User: One arginine stands out in a 70-residue minibinder modelled against a MarR family transcriptional regulator from Desulfovibrionaceae (the sequence may be one domain of it). It lies on the binder's third helix and reaches several target residues at once. Here are both chains.

Target sequence: MQYDIEQTASYLIYRVGRLLRIRVVQHFAEKGLDISPEQWELLLRIAEKGTPTLGDLADPLANDHPNVTRQVNGLVSLGLAVKTRHPEDRRSHVVSVSPQGQALINEHLPDLIEAKAEFFDGLDQNDVSSLITNLQTILGNLSR

Starting binder sequence: MTEEQKKQLEEFKKYMKENREKLKSSPNPELGGLKLLDTFIQQNPEVRLLIRENKKEIIKEIEKVIEEIQ

Here is the predicted structure of the unmutated complex.
Amino acid sequence: MQYDIEQTASYLIYRVGRLLRIRVVQHFAEKGLDISPEQWELLLRIAEKGTPTLGDLADPLANDHPNVTRQVNGLVSLGLAVKTRHPEDRRSHVVSVSPQGQALINEHLPDLIEAKAEFFDGLDQNDVSSLITNLQTILGNLSR
Amino acid sequence: MTEEQKKQLEEFKKYMKENREKLKSSPNPELGGLKLLDTFIQQNPEVRLLIRENKKEIIKEIEKVIEEIQ
Repeated sequence: MQYDIEQTASYLIYRVGRLLRIRVVQHFAEKGLDISPEQWELLLRIAEKGTPTLGDLADPLANDHPNVTRQVNGLVSLGLAVKTRHPEDRRSHVVSVSPQGQALINEHLPDLIEAKAEFFDGLDQNDVSSLITNLQTILGNLSR
Repeated sequence: MTEEQKKQLEEFKKYMKENREKLKSSPNPELGGLKLLDTFIQQNPEVRLLIRENKKEIIKEIEKVIEEIQ
């Protein structure tokens, strides 16, 4: 069998991820909203954590604290998040989802979950379970 | 709603009840409920049509569980 990079698992994972990002962009563009996939993901992470610090949102292995700060400020600018001083360390900040940010999650996440489910058409329960397990293993290896 | 969809809805209700402790500990139960829905669909792909055709009822069931744990 001749080597074809487009048939390798690593390329296919990259390609699927990229196309999934594009679908998030398209969803918000169709609604007239200028929300990037990165901002959307960050909003969900803030909501999940409650009132994280900016440090809690950064990936220390990626040294991405300046990028996270910029993205949080973007969400605050859009009225989707609130940044306040940390109650015990005034040199740091905590972030929470605003009422408008929560409304955005509640309105759009169900549609995005439904759309994502269509991408798995043709896969049965065992297929999806195996895929999840394999991806979790790969993610664990990459996160070391 | 078809008879198969009614059965699937009851399975979803049972799933939500079995996982309500995750919602109780969540800082954002509304997001937590939606994440449980996402997981349920991924584990039970045959329910995609139920969700597609009955989204408002599914969301109401999530809201009902959230209200019960508060």

The arginine is R48. What does it do?

Reply: Its side chain hydrogen-bonds to the backbone of the target's A117 and F120, rests against both residues, and forms a salt bridge with the target's D121. Around it, the binder's helices 2, 3 and 4 and the loop before helix 2 lie mostly against target helices. Treat these contacts, and every binding effect that follows, as computed from modelled structures, not measured.

User: Round one is the edit R48P, made on the starting design, which is the first baseline. What happens when proline replaces that arginine?

Reply: R48P is predicted to impair binding, so the baseline keeps R48. Proline touches only the target's A117; the hydrogen bonds and the salt bridge with D121 are gone. R52 on the binder picks up a salt bridge with the target's E114, but K55 loses its own to the same residue. A likely reason is that proline has neither the charge nor the reach to replace arginine here.

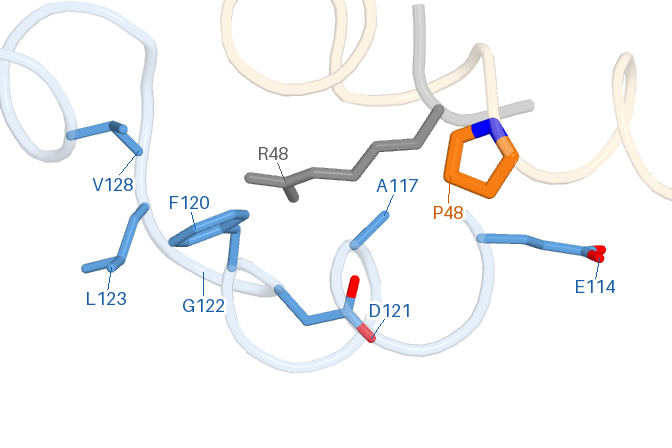
R48P, with the old side chain in gray, the new one in orange and target residues including A117, F120 and D121 in blue. Each close-up shows one of several predicted models, with close polar atoms joined by dashes; the text follows the consensus of the predictions, so the two can differ.

User: Next, helix 2. The binder's E30 hydrogen-bonds to the target's Q102 and N106. How does the edit E30Y fare?

Reply: It underperforms the baseline in silico, and E30 stays. Y30 rests against N106 but makes no hydrogen bond in the model, and contact with Q102 disappears. Elsewhere, K55 loses its salt bridge with the target's E114. The lost polar contacts may account for the drop, since tyrosine's ring does not replace them.

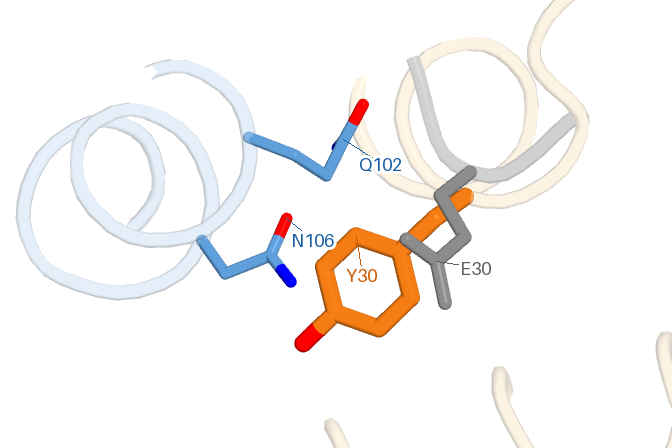
E30Y beside the target's Q102 and N106.

User: On helix 3, the binder's R52 lies against the target's E114. What about R52Q?

Reply: No real change is predicted, and the baseline stands. Q52 lies against E114 just as R52 does. Glutamine is polar but uncharged, so a positive charge does not seem essential at this position, at least by inference.

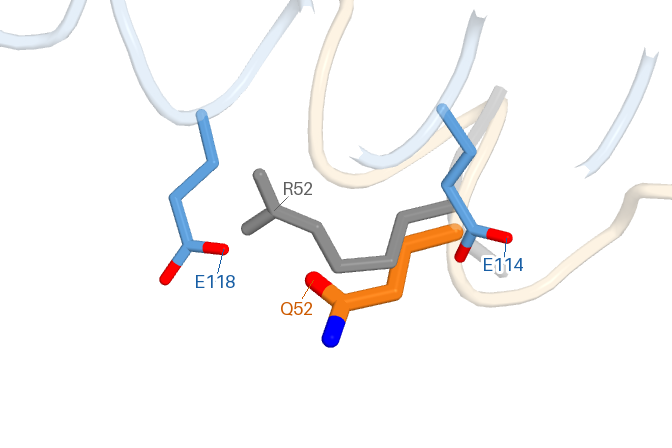
R52Q near the target's E114 and E118.

User: And R52M, which removes the polar group as well?

Reply: Again the computed binding is about level with the baseline, which keeps R52. M52 still touches E114. Around it, the binder's P45 reaches the target's D124, R48 touches D121, and I51 meets E114, yet these extra contacts bring no predicted gain. Contact with E114 seems to tolerate quite different side chains.

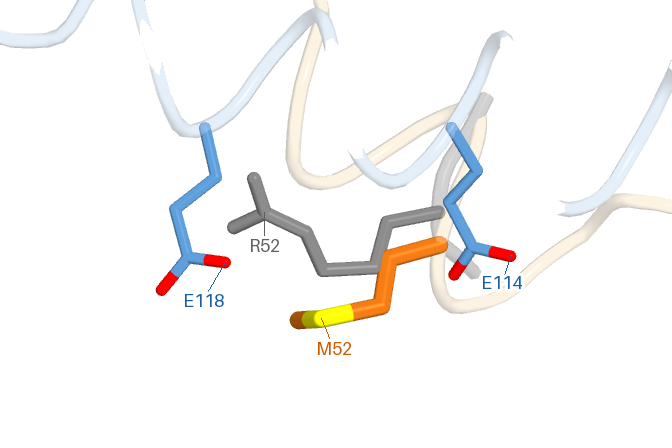
R52M near the target's E114 and E118.

User: Helix 4 places the binder's I59 against the target's P110. What does the edit I59G do?

Reply: It is computed to be unfavorable, so I59 remains. Glycine has no side chain, and the model shows no steady target contact at this position. Losing the greasy surface that met P110 is the probable cause.

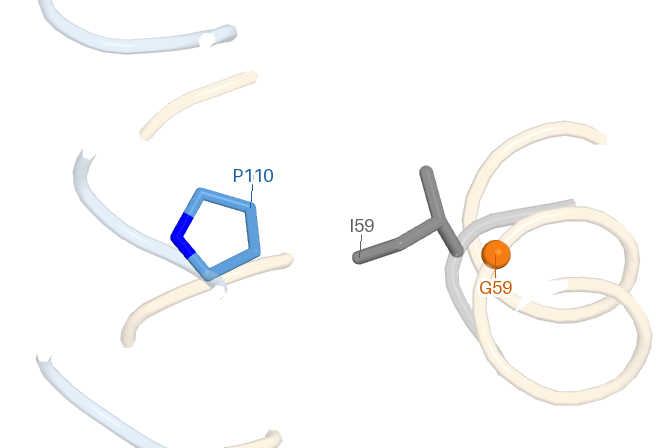
I59G beside the target's P110.

User: Back on helix 2, the binder's I41 only grazes the target's I113 and A117. Does I41V, one carbon smaller, matter?

Reply: Yes: I41V is predicted to improve binding, and it is carried forward into a new baseline. V41 now sits firmly against I113. Nearby, the binder's R48 gains a salt bridge with the target's E114, and I51 touches that residue too. There are losses as well: E30's hydrogen bond to N106 and K55's salt bridge with E114. The smaller side chain may simply fit better, but with contacts moving both ways that is a tentative reading.

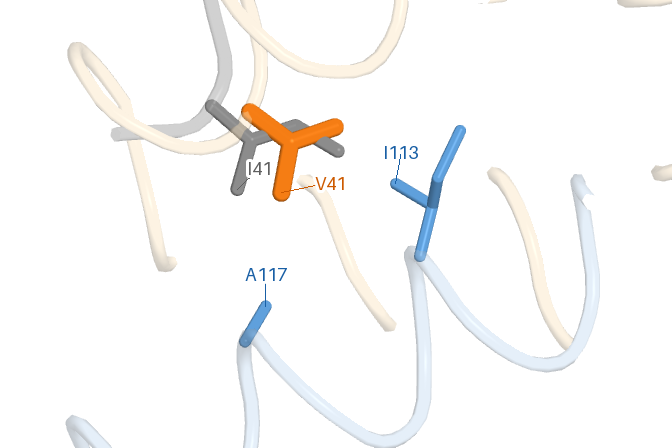
I41V beside the target's I113 and A117.

User: With V41 in place, the binder's E30 touches only the target's Q102. What does E30I do?

Reply: E30I outperforms the baseline in silico and joins V41 in the next one. The contacts do not explain why. I30 merely skims Q102 and N106, and V41 loses its contact with I113. The one gain is the binder's I59 reaching N106. The prediction favors isoleucine, but the model gives no clear reason.

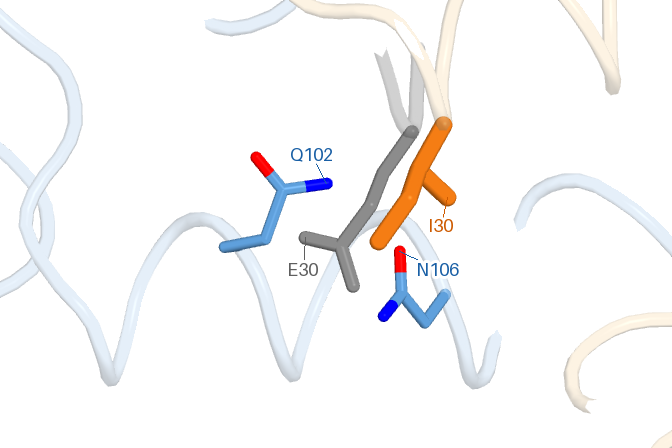
E30I near the target's Q102 and N106.

User: In the loop before helix 2, the binder's P27 rests on the target's K49 and G50. How does P27R compare?

Reply: It is predicted to bind about as well as the baseline, so P27 stays. R27 covers the same two residues. Arginine brings a positive charge close to the positive K49, which offers no obvious advantage, though no penalty appears either.

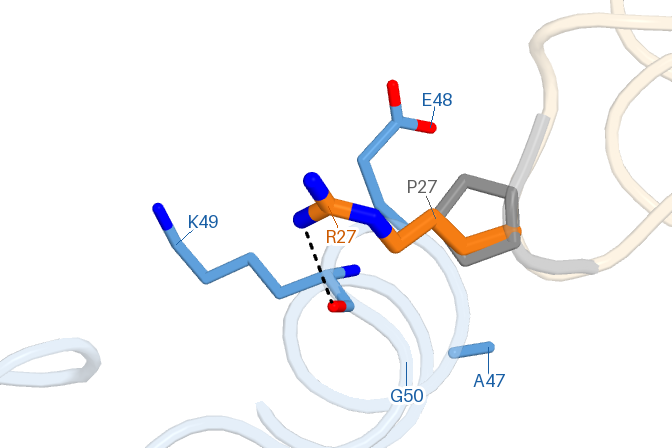
P27R near the target's A47, E48, K49 and G50.

User: The binder's L34 sits on helix 2 against the target's L109 and P110. What does L34E do?

Reply: L34E is predicted to impair binding severely, and L34 is kept. E34 does form a salt bridge with the target's K116 and touches L109 and I113, but it leaves P110. The binder's D38 also loses I113, and R48 loses E114 and E118. A charged group probably suits this largely greasy patch poorly, and the new salt bridge does not make up for it.

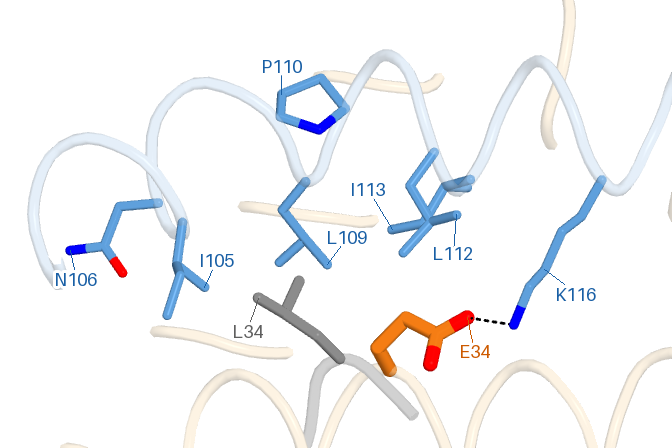
L34E among target residues including L109, P110, I113 and K116.

User: One turn earlier, the binder's L31 covers the target's A47 and E48. What about L31F?

Reply: L31F comes out about even with the baseline in silico, and L31 stays. The larger aromatic ring keeps both contacts and adds the target's L44 and L109, while V41 regains I113. More contact does not mean a better prediction here. Both side chains are greasy, which may be why they are interchangeable.

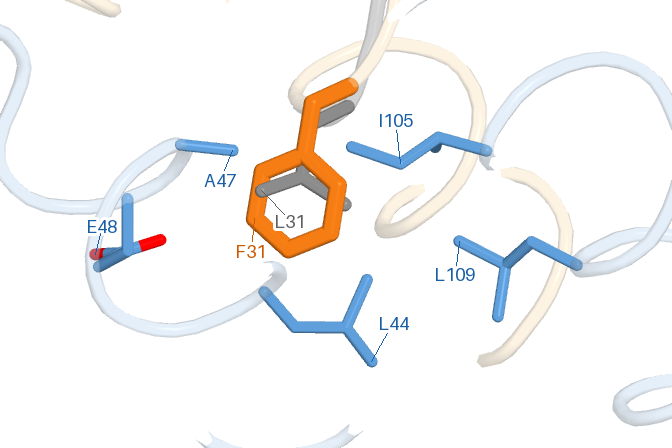
L31F near the target's L44, A47, E48, I105 and L109.

User: Position 34 again, this time with L34H. Does histidine behave like glutamate?

Reply: No. L34H is predicted to leave binding roughly where it was, so leucine is retained. H34 keeps L109 and P110 and adds a hydrogen bond to the target's N106. The binder's I30 also settles against Q102 and N106, while P27 loses G50. Histidine can be uncharged and has a flat aromatic ring, which may let it share this surface where glutamate cannot.

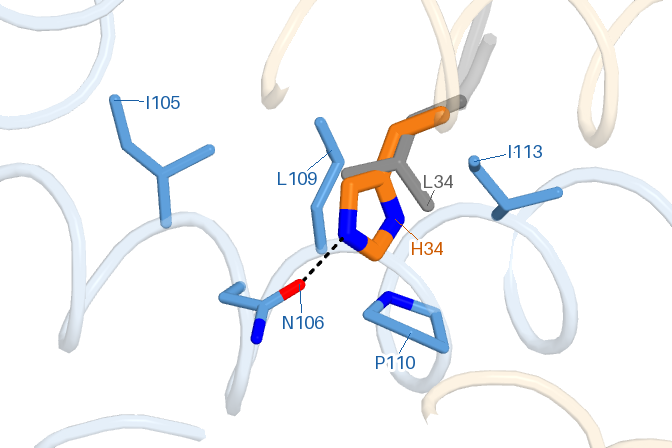
L34H near the target's I105, N106, L109, P110 and I113.

User: The binder's K55, on helix 4, touches the target's P110 and D111 and forms a salt bridge with D111. What if the charge is reversed, with K55E?

Reply: The edit is computed to be unfavorable, and K55 stays. E55 still touches P110, but its negative charge now lies close to the negative D111. Repulsion in place of attraction is the likely reason, and V41's renewed contact with I113 does not offset it.

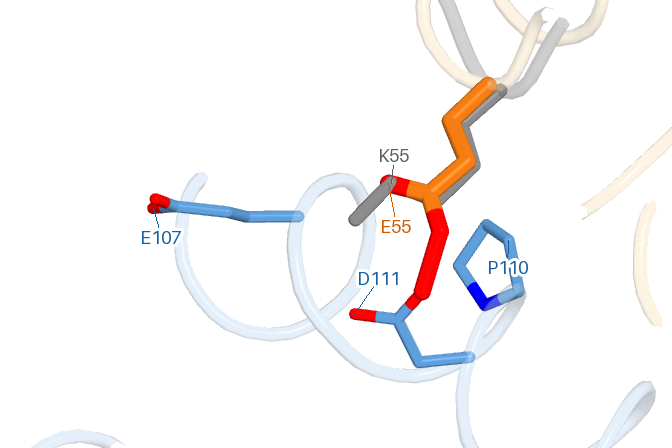
K55E near the target's E107, P110 and D111.

User: Now a charged residue at position 31: L31K. It could pair with the target's E48.

Reply: It does pair with E48 in the model, yet L31K is predicted to impair binding by a wide margin. L31 stays. K31 also touches the target's L44, A47 and L109, which are greasy neighbors for a charged side chain, and that mismatch is a plausible cause. On helix 4, K55 no longer rests against D111, and I59 loses N106.

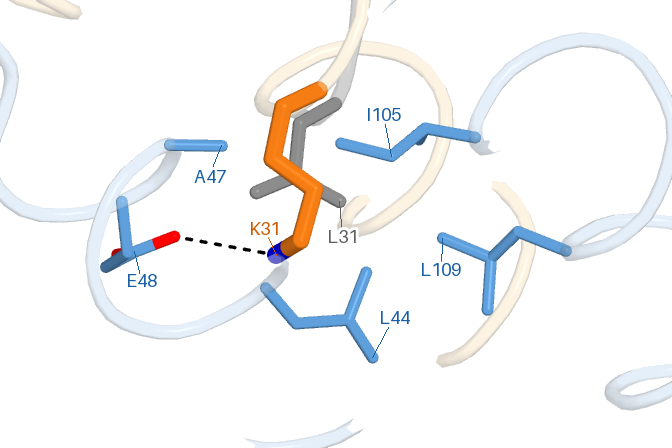
L31K near the target's L44, A47, E48, I105 and L109.

User: What about I58V on helix 4, where the binder's I58 makes no steady target contact?

Reply: I58V is predicted to change little, and I58 is retained. V58 makes no steady contact either. A few contacts appear elsewhere, from V41 to I113, Q42 to V128 and K55 to E107, without a computed benefit. A small change between two greasy side chains away from the target would be expected to matter little.

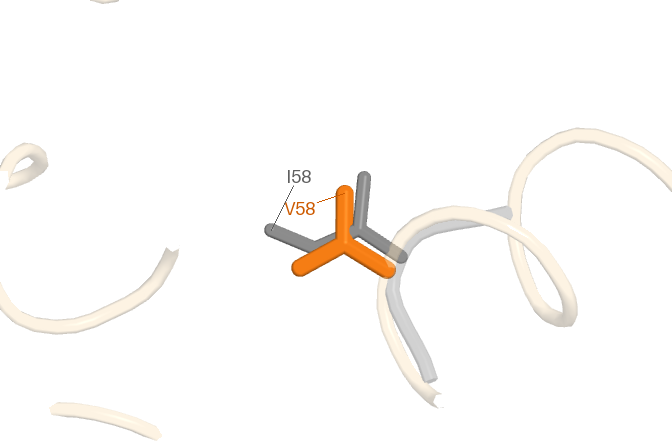
I58V, with no target residue close enough to be drawn.

User: Position 52 once more. In the current baseline, the binder's R52 both touches the target's E114 and forms a salt bridge with it. How does R52K do?

Reply: Roughly on a par with the baseline, by prediction; R52 stays. K52 keeps the contact with E114, though the model no longer shows the salt bridge. That fits the earlier edits here: glutamine and methionine, both uncharged, are also computed to be neutral.

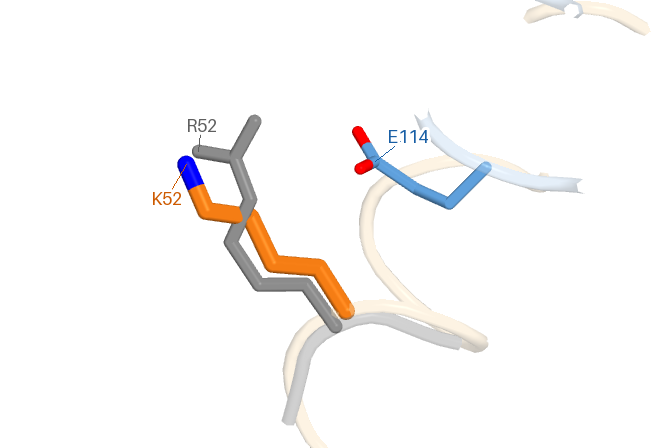
R52K beside the target's E114.

User: In the loop, the binder's N28 touches the target's A47 and hydrogen-bonds to Q102. What does N28E do?

Reply: N28E falls far below the baseline in silico, so N28 is kept. E28 still lies against Q102, but the hydrogen bond and the contact with A47 are gone. The binder's P27 gains E48, which does not compensate. Glutamate is longer than asparagine and negatively charged, and either difference could be at fault.

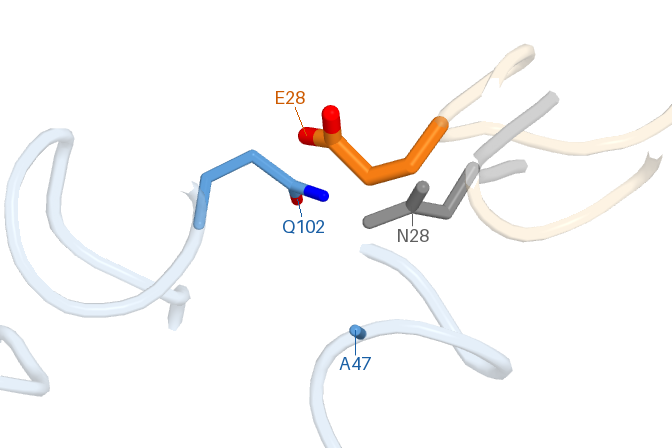
N28E near the target's A47 and Q102.

User: Tyrosine was tried at position 30 in place of glutamate. How does it compare with isoleucine, as I30Y?

Reply: Much worse: I30Y is predicted to impair binding strongly, and I30 stays. Direct contacts hardly differ, since both side chains only skim Q102 and N106. K55 loses its contact with D111 and I59 loses N106, although V41 gains I113. Those losses may contribute, but they don't fully explain so large a drop.

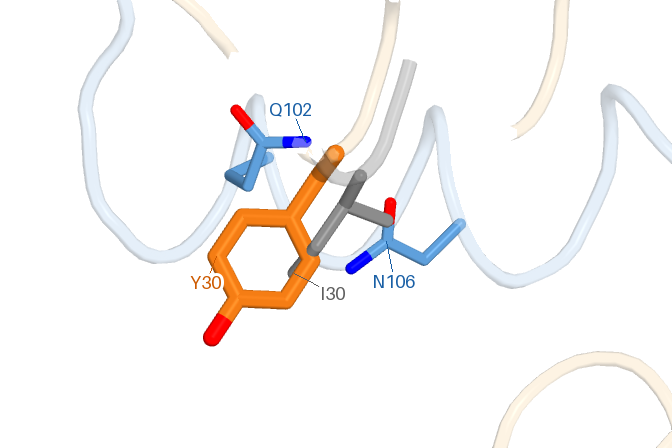
I30Y near the target's Q102 and N106.

User: Which design is the overall best, then?

Reply: The one carrying I41V/E30I. It is predicted to bind far better than the starting design.

Final binder sequence: MTEEQKKQLEEFKKYMKENREKLKSSPNPILGGLKLLDTFVQQNPEVRLLIRENKKEIIKEIEKVIEEIQ

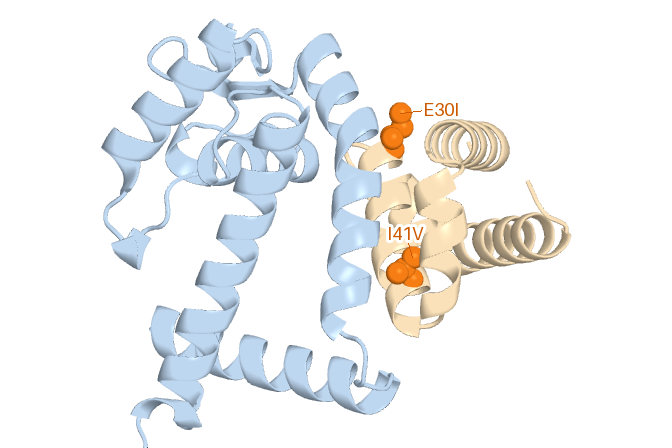
The whole final complex, target in pale blue and binder in pale orange, with the side chains that differ from the start as orange spheres.

User: What does this target want from a binder?

Reply: The predictions favor greasy side chains on helix 2 where the target offers A47, L109 and P110. Position 31 accepts leucine or phenylalanine but not lysine; position 34 accepts leucine or histidine but not glutamate. A salt bridge at the edge does not rescue a charge in either place.

At position 30, isoleucine is favored over glutamate, and tyrosine does poorly against both, for reasons the contacts leave largely open. At 41, valine is favored over isoleucine. On helix 4, keep a greasy side chain at 59, since glycine gives up the contact.

Charge and polarity matter at particular spots. Position 55 needs a positive side chain facing the target's D111, not a negative one. Position 28 favors asparagine, which hydrogen-bonds to Q102, over glutamate. Position 48 favors arginine over proline, although its partners shift: in the final model it lies against E114, A117 and E118.

Other positions are forgiving. At 52, arginine, lysine, glutamine and methionine are all predicted to perform alike, as are proline and arginine at 27, and isoleucine and valine at 58. The broader caution is not to count contacts: several edits gain them without any predicted benefit, and E30I is favored with few of its own.